# Sequence changes in a nanobody directed at hydroxymethylglutaryl-CoA reductase

Target, hydroxymethylglutaryl-CoA reductase (NADPH) 1 from Gemmatimonadaceae, possibly a single domain: MFFQSMLKKLYTIGSLQATDDGFRFQLKNRLLPAKLLGVRRVAVDGRDVPLDGAELVTGDGRVLRPSDVSPATPLEFDLGETFDVRLRGAPLAPGPHAIAIEFSSEPFGALALDVEDTLAG

Starting nanobody (VHH): EVQLQESGGGLVQAGGSLRLSCAASGSISNIISMGWYRQAPGKQREVVAVILFERNPRYVDSVKGRFTISRDNAKNTVYLQMNSLKPEDTAVYYCNVFYLAPGLREEWGKGTLVTVSS

This is the structural model for those sequences.
Amino acid sequence: MFFQSMLKKLYTIGSLQATDDGFRFQLKNRLLPAKLLGVRRVAVDGRDVPLDGAELVTGDGRVLRPSDVSPATPLEFDLGETFDVRLRGAPLAPGPHAIAIEFSSEPFGALALDVEDTLAG
Amino acid sequence: EVQLQESGGGLVQAGGSLRLSCAASGSISNIISMGWYRQAPGKQREVVAVILFERNPRYVDSVKGRFTISRDNAKNTVYLQMNSLKPEDTAVYYCNVFYLAPGLREEWGKGTLVTVSS
């Protein structure tokens, strides 16, 4: 489906980087304006990453947690806007990793994307 | 069944203008968005401008202030007015609709070539 391949463009290939306590990547809206109603799942190499330590950092510097995003408190995601997604976890080995993201949106409902990105060694 | 037909592409010098049109035929209910996307040679298709149902138009930053998307609901037609064209705007431009019936559905036009010469 062409829309599924376009969903992958939300992920900025090459943005996977290690941090002091986990890793980060960037999402950028290259598709359609939407509201995020929730982050449902992030997985690396098929294994779920706990969301209780995760942060979403907006382009203007606001820091949000997945729990701050809900149908009652939706997060605008307009064309060209970015989120720096920061996750806690064990260090990732250098090389390619499969990243899966599941989220809820308005007007599209539940959406999922899967990409491969490479962590530089 | 929905079919989209684009028109208005062509060759224009930098600084010029073109107006693209996209007529939708068939019965569409539960429209989510109508919009324009483009694909330059050797690159992937990217968003240019979209109208979500009951929301103001949205644009990618590179075209803000130069391009205007509009819709004529009586004719089921969406337009893209492209002003102050640059060589980097050269691409095949595709009209698109996203709608629900059932599940997420998408229809795309065949594309219309816009070439902007320096």

The site combines hydrophobic target residues from the N-terminus (F2, F3, M6) and from loops (L31, L32, P33, L79, P107, F108) with the acidic E76 and D78. The starting binder meets the N-terminal group through CDR3 and framework W108, and target L32, P33 and D78 mainly through CDR2.

All structures and effects on binding are computed from a model of the interface, not measured. Numbering is sequential along each chain rather than by an antibody scheme, and residues belong to the binder unless marked as the target's. Each trial modifies the incumbent, the best design so far.

Trial 1. With I32V + L104V + E106L, predicted binding improves, and the variant becomes the incumbent. In CDR1, V32 keeps the contact with target F108 and adds target P107. In CDR3, V104 still lies against target F3 and F108, while L106 only grazes target F2, F3 and M6, where glutamate rested on the two phenylalanines. Elsewhere, R58 gains packing against target D78, and V47 loses target L31. Removing a charge from a hydrophobic patch may help, but no change is tested separately.

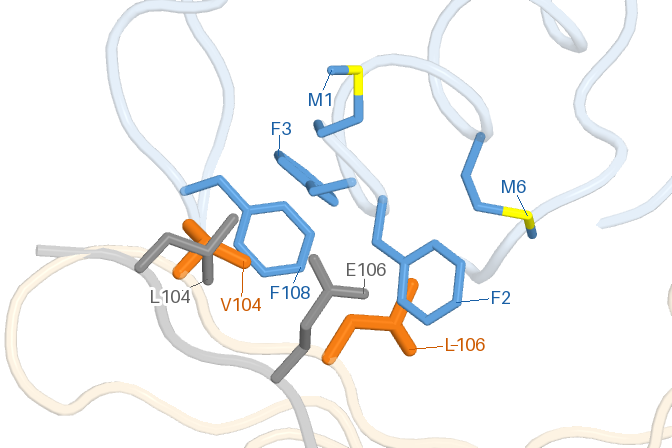
E106L and L104V near target F2, F3, M6 and F108, with old side chains in gray, new ones in orange and target residues in blue. Dashes in these pictures mark polar contacts in a single prediction; a bond that most other predictions lack is treated as absent in the text.

Trial 2. Once L52N + R55S + Y59W is made, the modelled interaction is undermined, and the incumbent stays. Within CDR2, S55 gives up the salt bridge to target E76, and polar N52 merely brushes target P33, against which leucine was seated. W59 stays as peripheral to target L79 as the tyrosine. Either lost interaction could account for the decline.

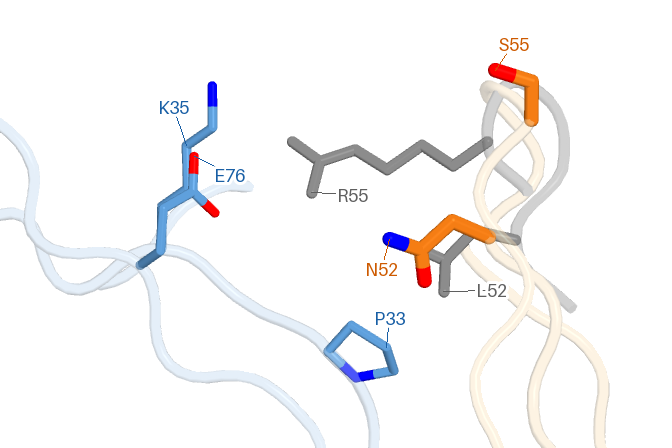
L52N and R55S with target P33, K35 and E76.

Trial 3. For S33R + L52M + Y59M, the computed effect on binding is a large decrease, and the variant is dropped. It cannot be placed reliably on the target, so its contacts are unknown. In the incumbent, S33 sits at the edge of target L32, where a long, charged arginine may fit poorly, although the two methionines could also contribute.

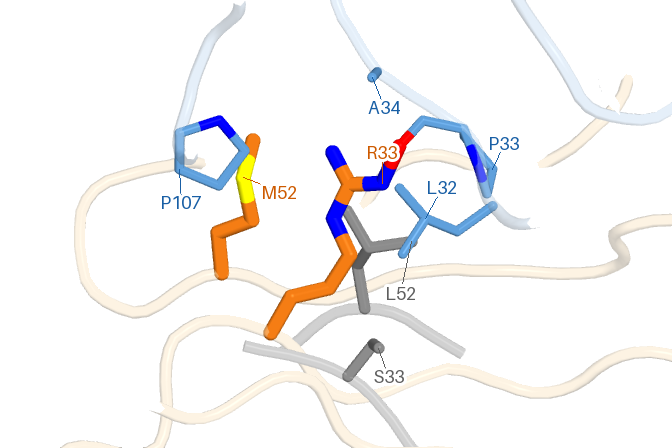
S33R and L52M with target L32, P33, A34 and P107.

Trial 4. For the R58F + P102G + V104P variant, binding is predicted to deteriorate sharply, and the incumbent stands. No dependable binding geometry emerges. Phenylalanine cannot reproduce the salt bridge from R58 to target D78. P102 has no stable contact, but removing one proline and adding another may reshape the loop that holds V104 against target F3 and F108.

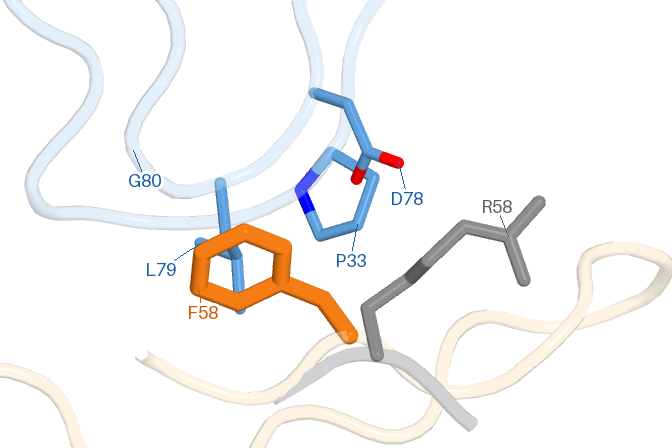
R58F laid onto the incumbent's pose, with target P33, D78 and L79.

Trial 5. Once V32L + L52I + L106E is introduced, the nanobody is expected to bind far more weakly, and the changes are discarded. Its position on the target becomes uncertain. Glutamate returns a charge to the vicinity of target F2, F3 and M6. The other changes preserve hydrophobicity but alter the shapes that meet target P107 and F108 (position 32) and target P33 (position 52). Any of the three may be responsible.

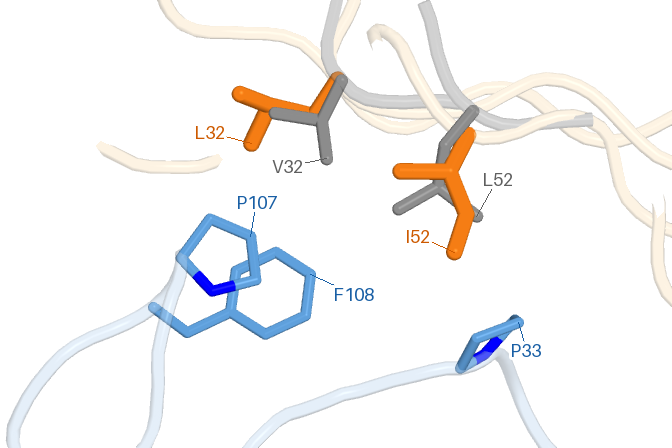
V32L and L52I laid onto the incumbent's pose, with target P33, P107 and F108.

Trial 6. With L52Y, predicted binding comes out weaker than for the incumbent, so leucine is retained. Leucine rests on target P33 alone, whereas tyrosine reaches target L32, P33 and P107 and forms a hydrogen bond to the backbone of target P33. These contacts do not explain the loss: touching more of the target does not guarantee a better design.

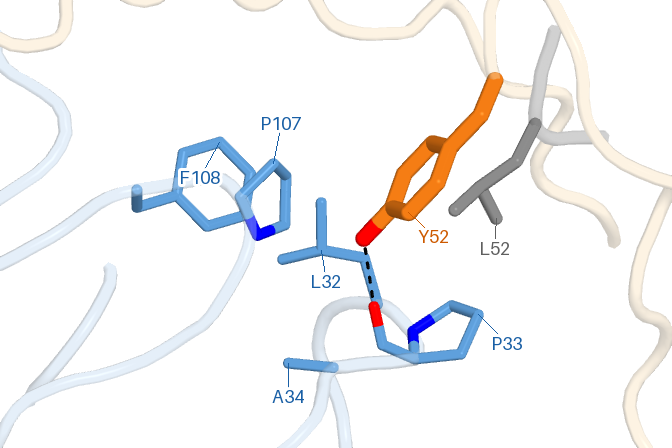
L52Y with target L32, P33 and P107.

Trial 7. With R58G, modelled binding improves, and the variant is the new incumbent. Arginine lay against target P33, D78 and L79 and formed a salt bridge with the aspartate; glycine hardly reaches target P33 and L79. Meanwhile, R55 gains packing against target P33, and F98 against target M6. R55 pairs with both target E76 and D78 in this design, which suggests that removing one arginine lets the other serve the acidic patch better.

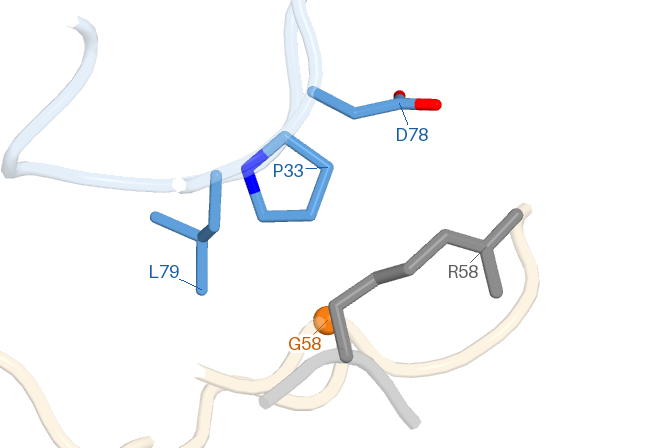
R58G with target P33, D78 and L79.

Trial 8. Once L100F + V104A + L106P is made, the predicted interaction is severely undermined, and the incumbent is kept. F100 settles against target F108, which leucine only grazed, P106 adds target F3 to its contact with target M6, and L52 gains target P107. However, the shorter A104 loses target F108 and most of its hold on target F3. W108 also loses its packing and its hydrogen bond to the backbone of target M1, perhaps because proline distorts the end of CDR3. These losses plausibly outweigh the gains.

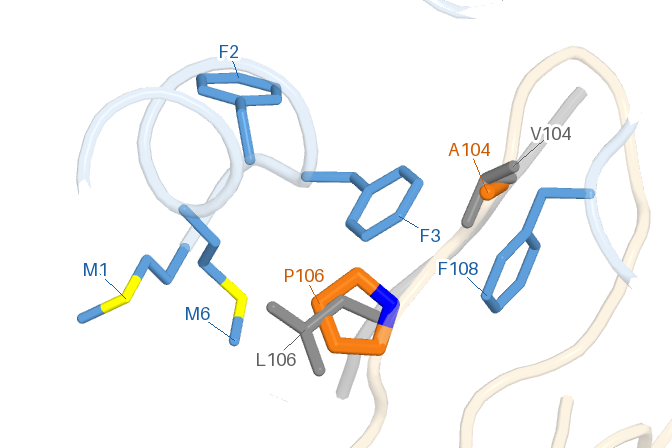
L106P and V104A with target M1, F3, M6 and F108.

Trial 9. For L52I + R55I + L106E, the computed effect is a steep fall in binding, and nothing is carried forward. The model finds no convincing arrangement of the complex. I55 cannot form the salt bridges to target E76 and D78, and E106 puts a charge where leucine meets target M6. L52I and L106E also occur together in trial 5, so their effects remain entangled.

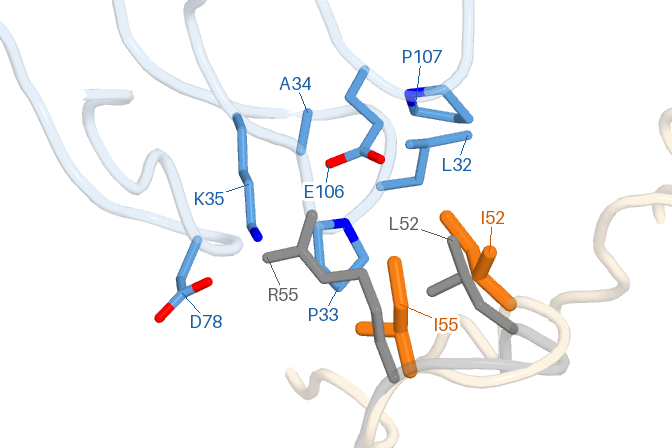
R55I and L52I laid onto the incumbent's pose, with target L32, P33, A34 and D78.

Trial 10. For the N56R variant, predicted binding persists essentially unchanged, and the incumbent keeps its place. Neither asparagine nor arginine makes a lasting target contact here. Extra positive charge next to R55 appears to offer little without a partner.

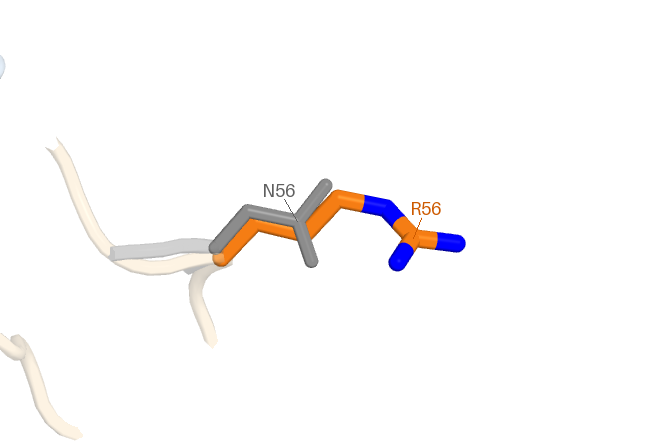
N56R, with no target residue close enough to be drawn.

Trial 11. Once S33P + L52N + G58R is introduced, the nanobody becomes a much weaker binder in the model, and the variant is set aside. The binder's new P33 lies against target L32, R58 recovers its salt bridge to target D78, and L106 gains a backbone hydrogen bond with target M1. In exchange, N52 loses target P33, V32 loses target F108, and R55 loses target P33 and E76. This fits competition between the two arginines, although G58R is not isolated here.

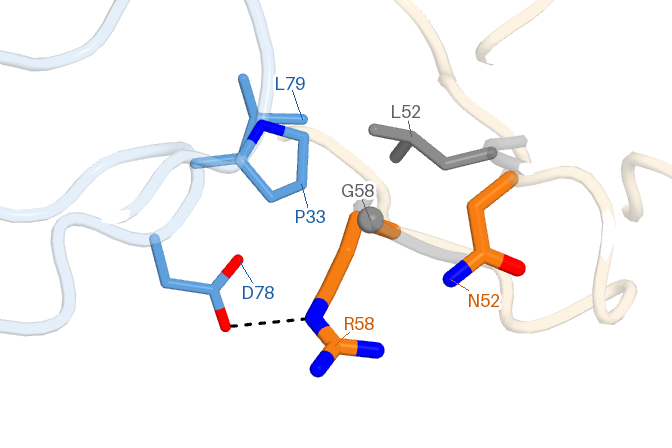
G58R and L52N with target P33, D78 and L79.

Trial 12. With L52T + Y59I + L106N, computed binding comes out far weaker than for the incumbent, which remains. The variant has no trustworthy placement. The leucines that meet target P33 and M6 both become smaller, polar residues, which probably costs hydrophobic packing. Y59 only skims target L79, and the part played by its replacement is unclear.

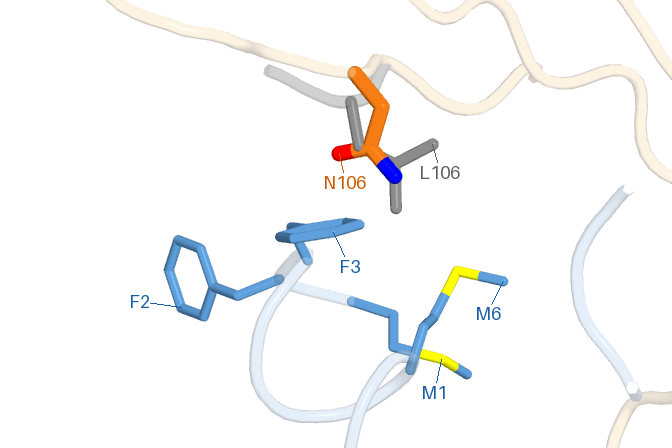
L106N laid onto the incumbent's pose, with target M1, F2, F3 and M6.

Trial 13. With G58Y + Y59L + L100Y, predicted binding weakens greatly, and the changes are not kept. The original residues make only glancing contacts: G58 with target P33 and L79, Y59 with target L79, and L100 with target P107 and F108. The new complex is too uncertain to assign contacts. Tyrosine may crowd the space opened at position 58, but the other changes cannot be excluded.

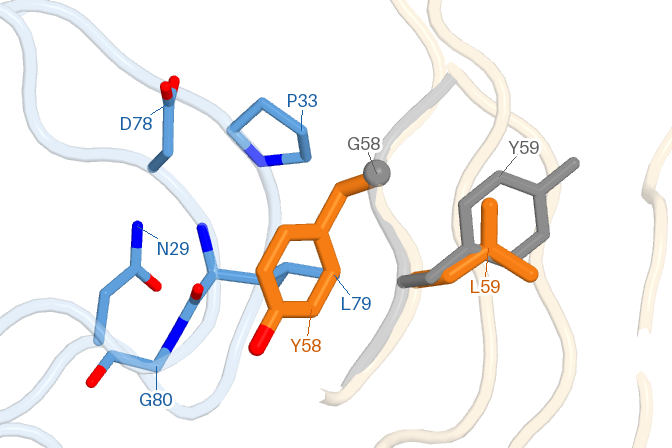
G58Y and Y59L laid onto the incumbent's pose, with target P33, D78 and L79.

Trial 14. Once G58P is made, the modelled interaction is strongly undermined, so glycine stays. The binder no longer adopts a well-defined position. Because glycine scarcely contacts target P33 and L79, lost packing is an unlikely cause. Proline restricts the backbone and removes its amide hydrogen, which may disturb the conformation of CDR2.

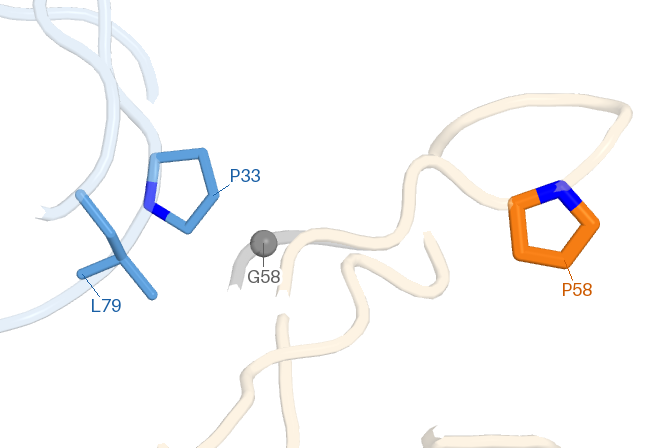
G58P laid onto the incumbent's pose, with target P33 and L79.

Trial 15. For L106K, the predicted effect on binding is a large decrease, and leucine is kept. L106 sits against target M6, whereas the lysine variant cannot be located reliably on the target. A charged group probably suits this hydrophobic patch poorly, consistent with the combined trials involving glutamate or asparagine here.

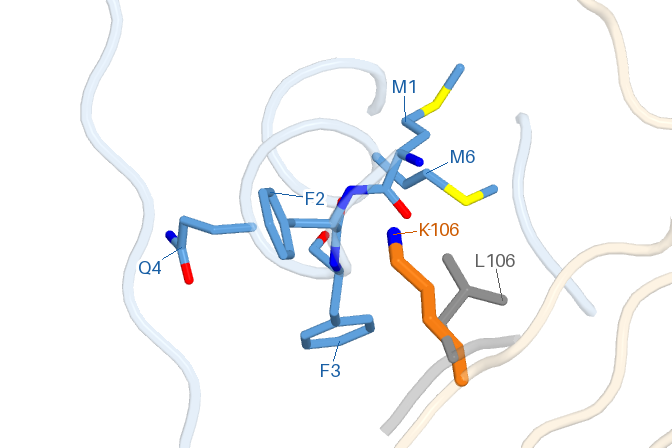
L106K laid onto the incumbent's pose, with target F2, F3 and M6.

Trial 16. For the R55T variant, binding is expected to deteriorate greatly, and the incumbent holds. Arginine lies along target P33 and A34 and forms salt bridges with target E76 and D78; short, neutral threonine maintains none of these contacts. F98 also loses target M6, and W108 loses target M1, suggesting that R55 helps to seat the whole binder.

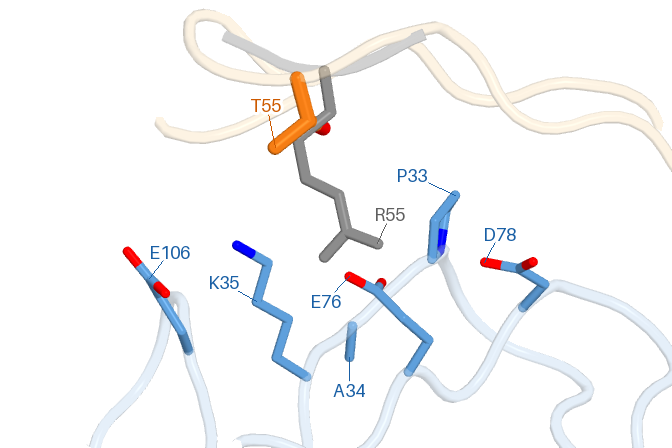
R55T with target P33, A34, E76 and D78.

The best design overall comes from trial 7 and carries I32V + R58G + L104V + E106L. Its predicted binding is far better than that of the starting nanobody, and its interface is modelled with moderate confidence.

Final sequence: EVQLQESGGGLVQAGGSLRLSCAASGSISNIVSMGWYRQAPGKQREVVAVILFERNPGYVDSVKGRFTISRDNAKNTVYLQMNSLKPEDTAVYYCNVFYLAPGVRLEWGKGTLVTVSS

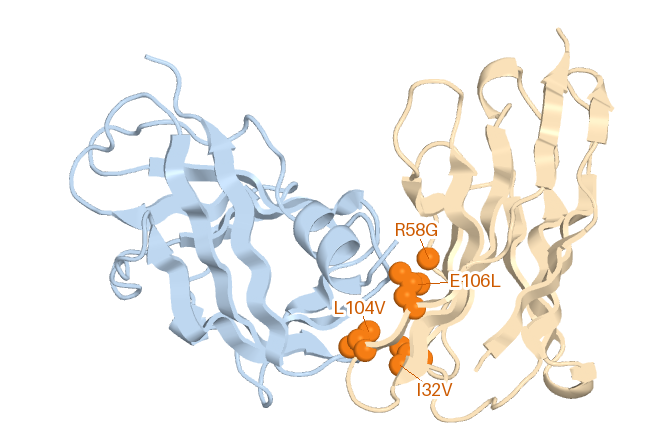
The whole final complex, with the target in pale blue, the binder in pale orange and side chains that differ from the start as orange spheres.

The predictions favor a largely hydrophobic binding face with a well-placed arginine. V32 covers target P107 and F108, V104 covers target F3 and F108, and L106 meets target M6. F98 spans target F3, M6, L32 and F108, supported by Y37, R45, V47, V50 and W108, although none of these binder positions is varied. Single changes give the clearest preferences: arginine at 55 for target E76 and D78, glycine over arginine or proline at 58, leucine over tyrosine at 52 for target P33, and leucine over lysine at 106. With less certainty, the combined changes argue against polar residues at 52 or 106, aromatic residues at 58, alanine at 104, and proline at 104 or 106.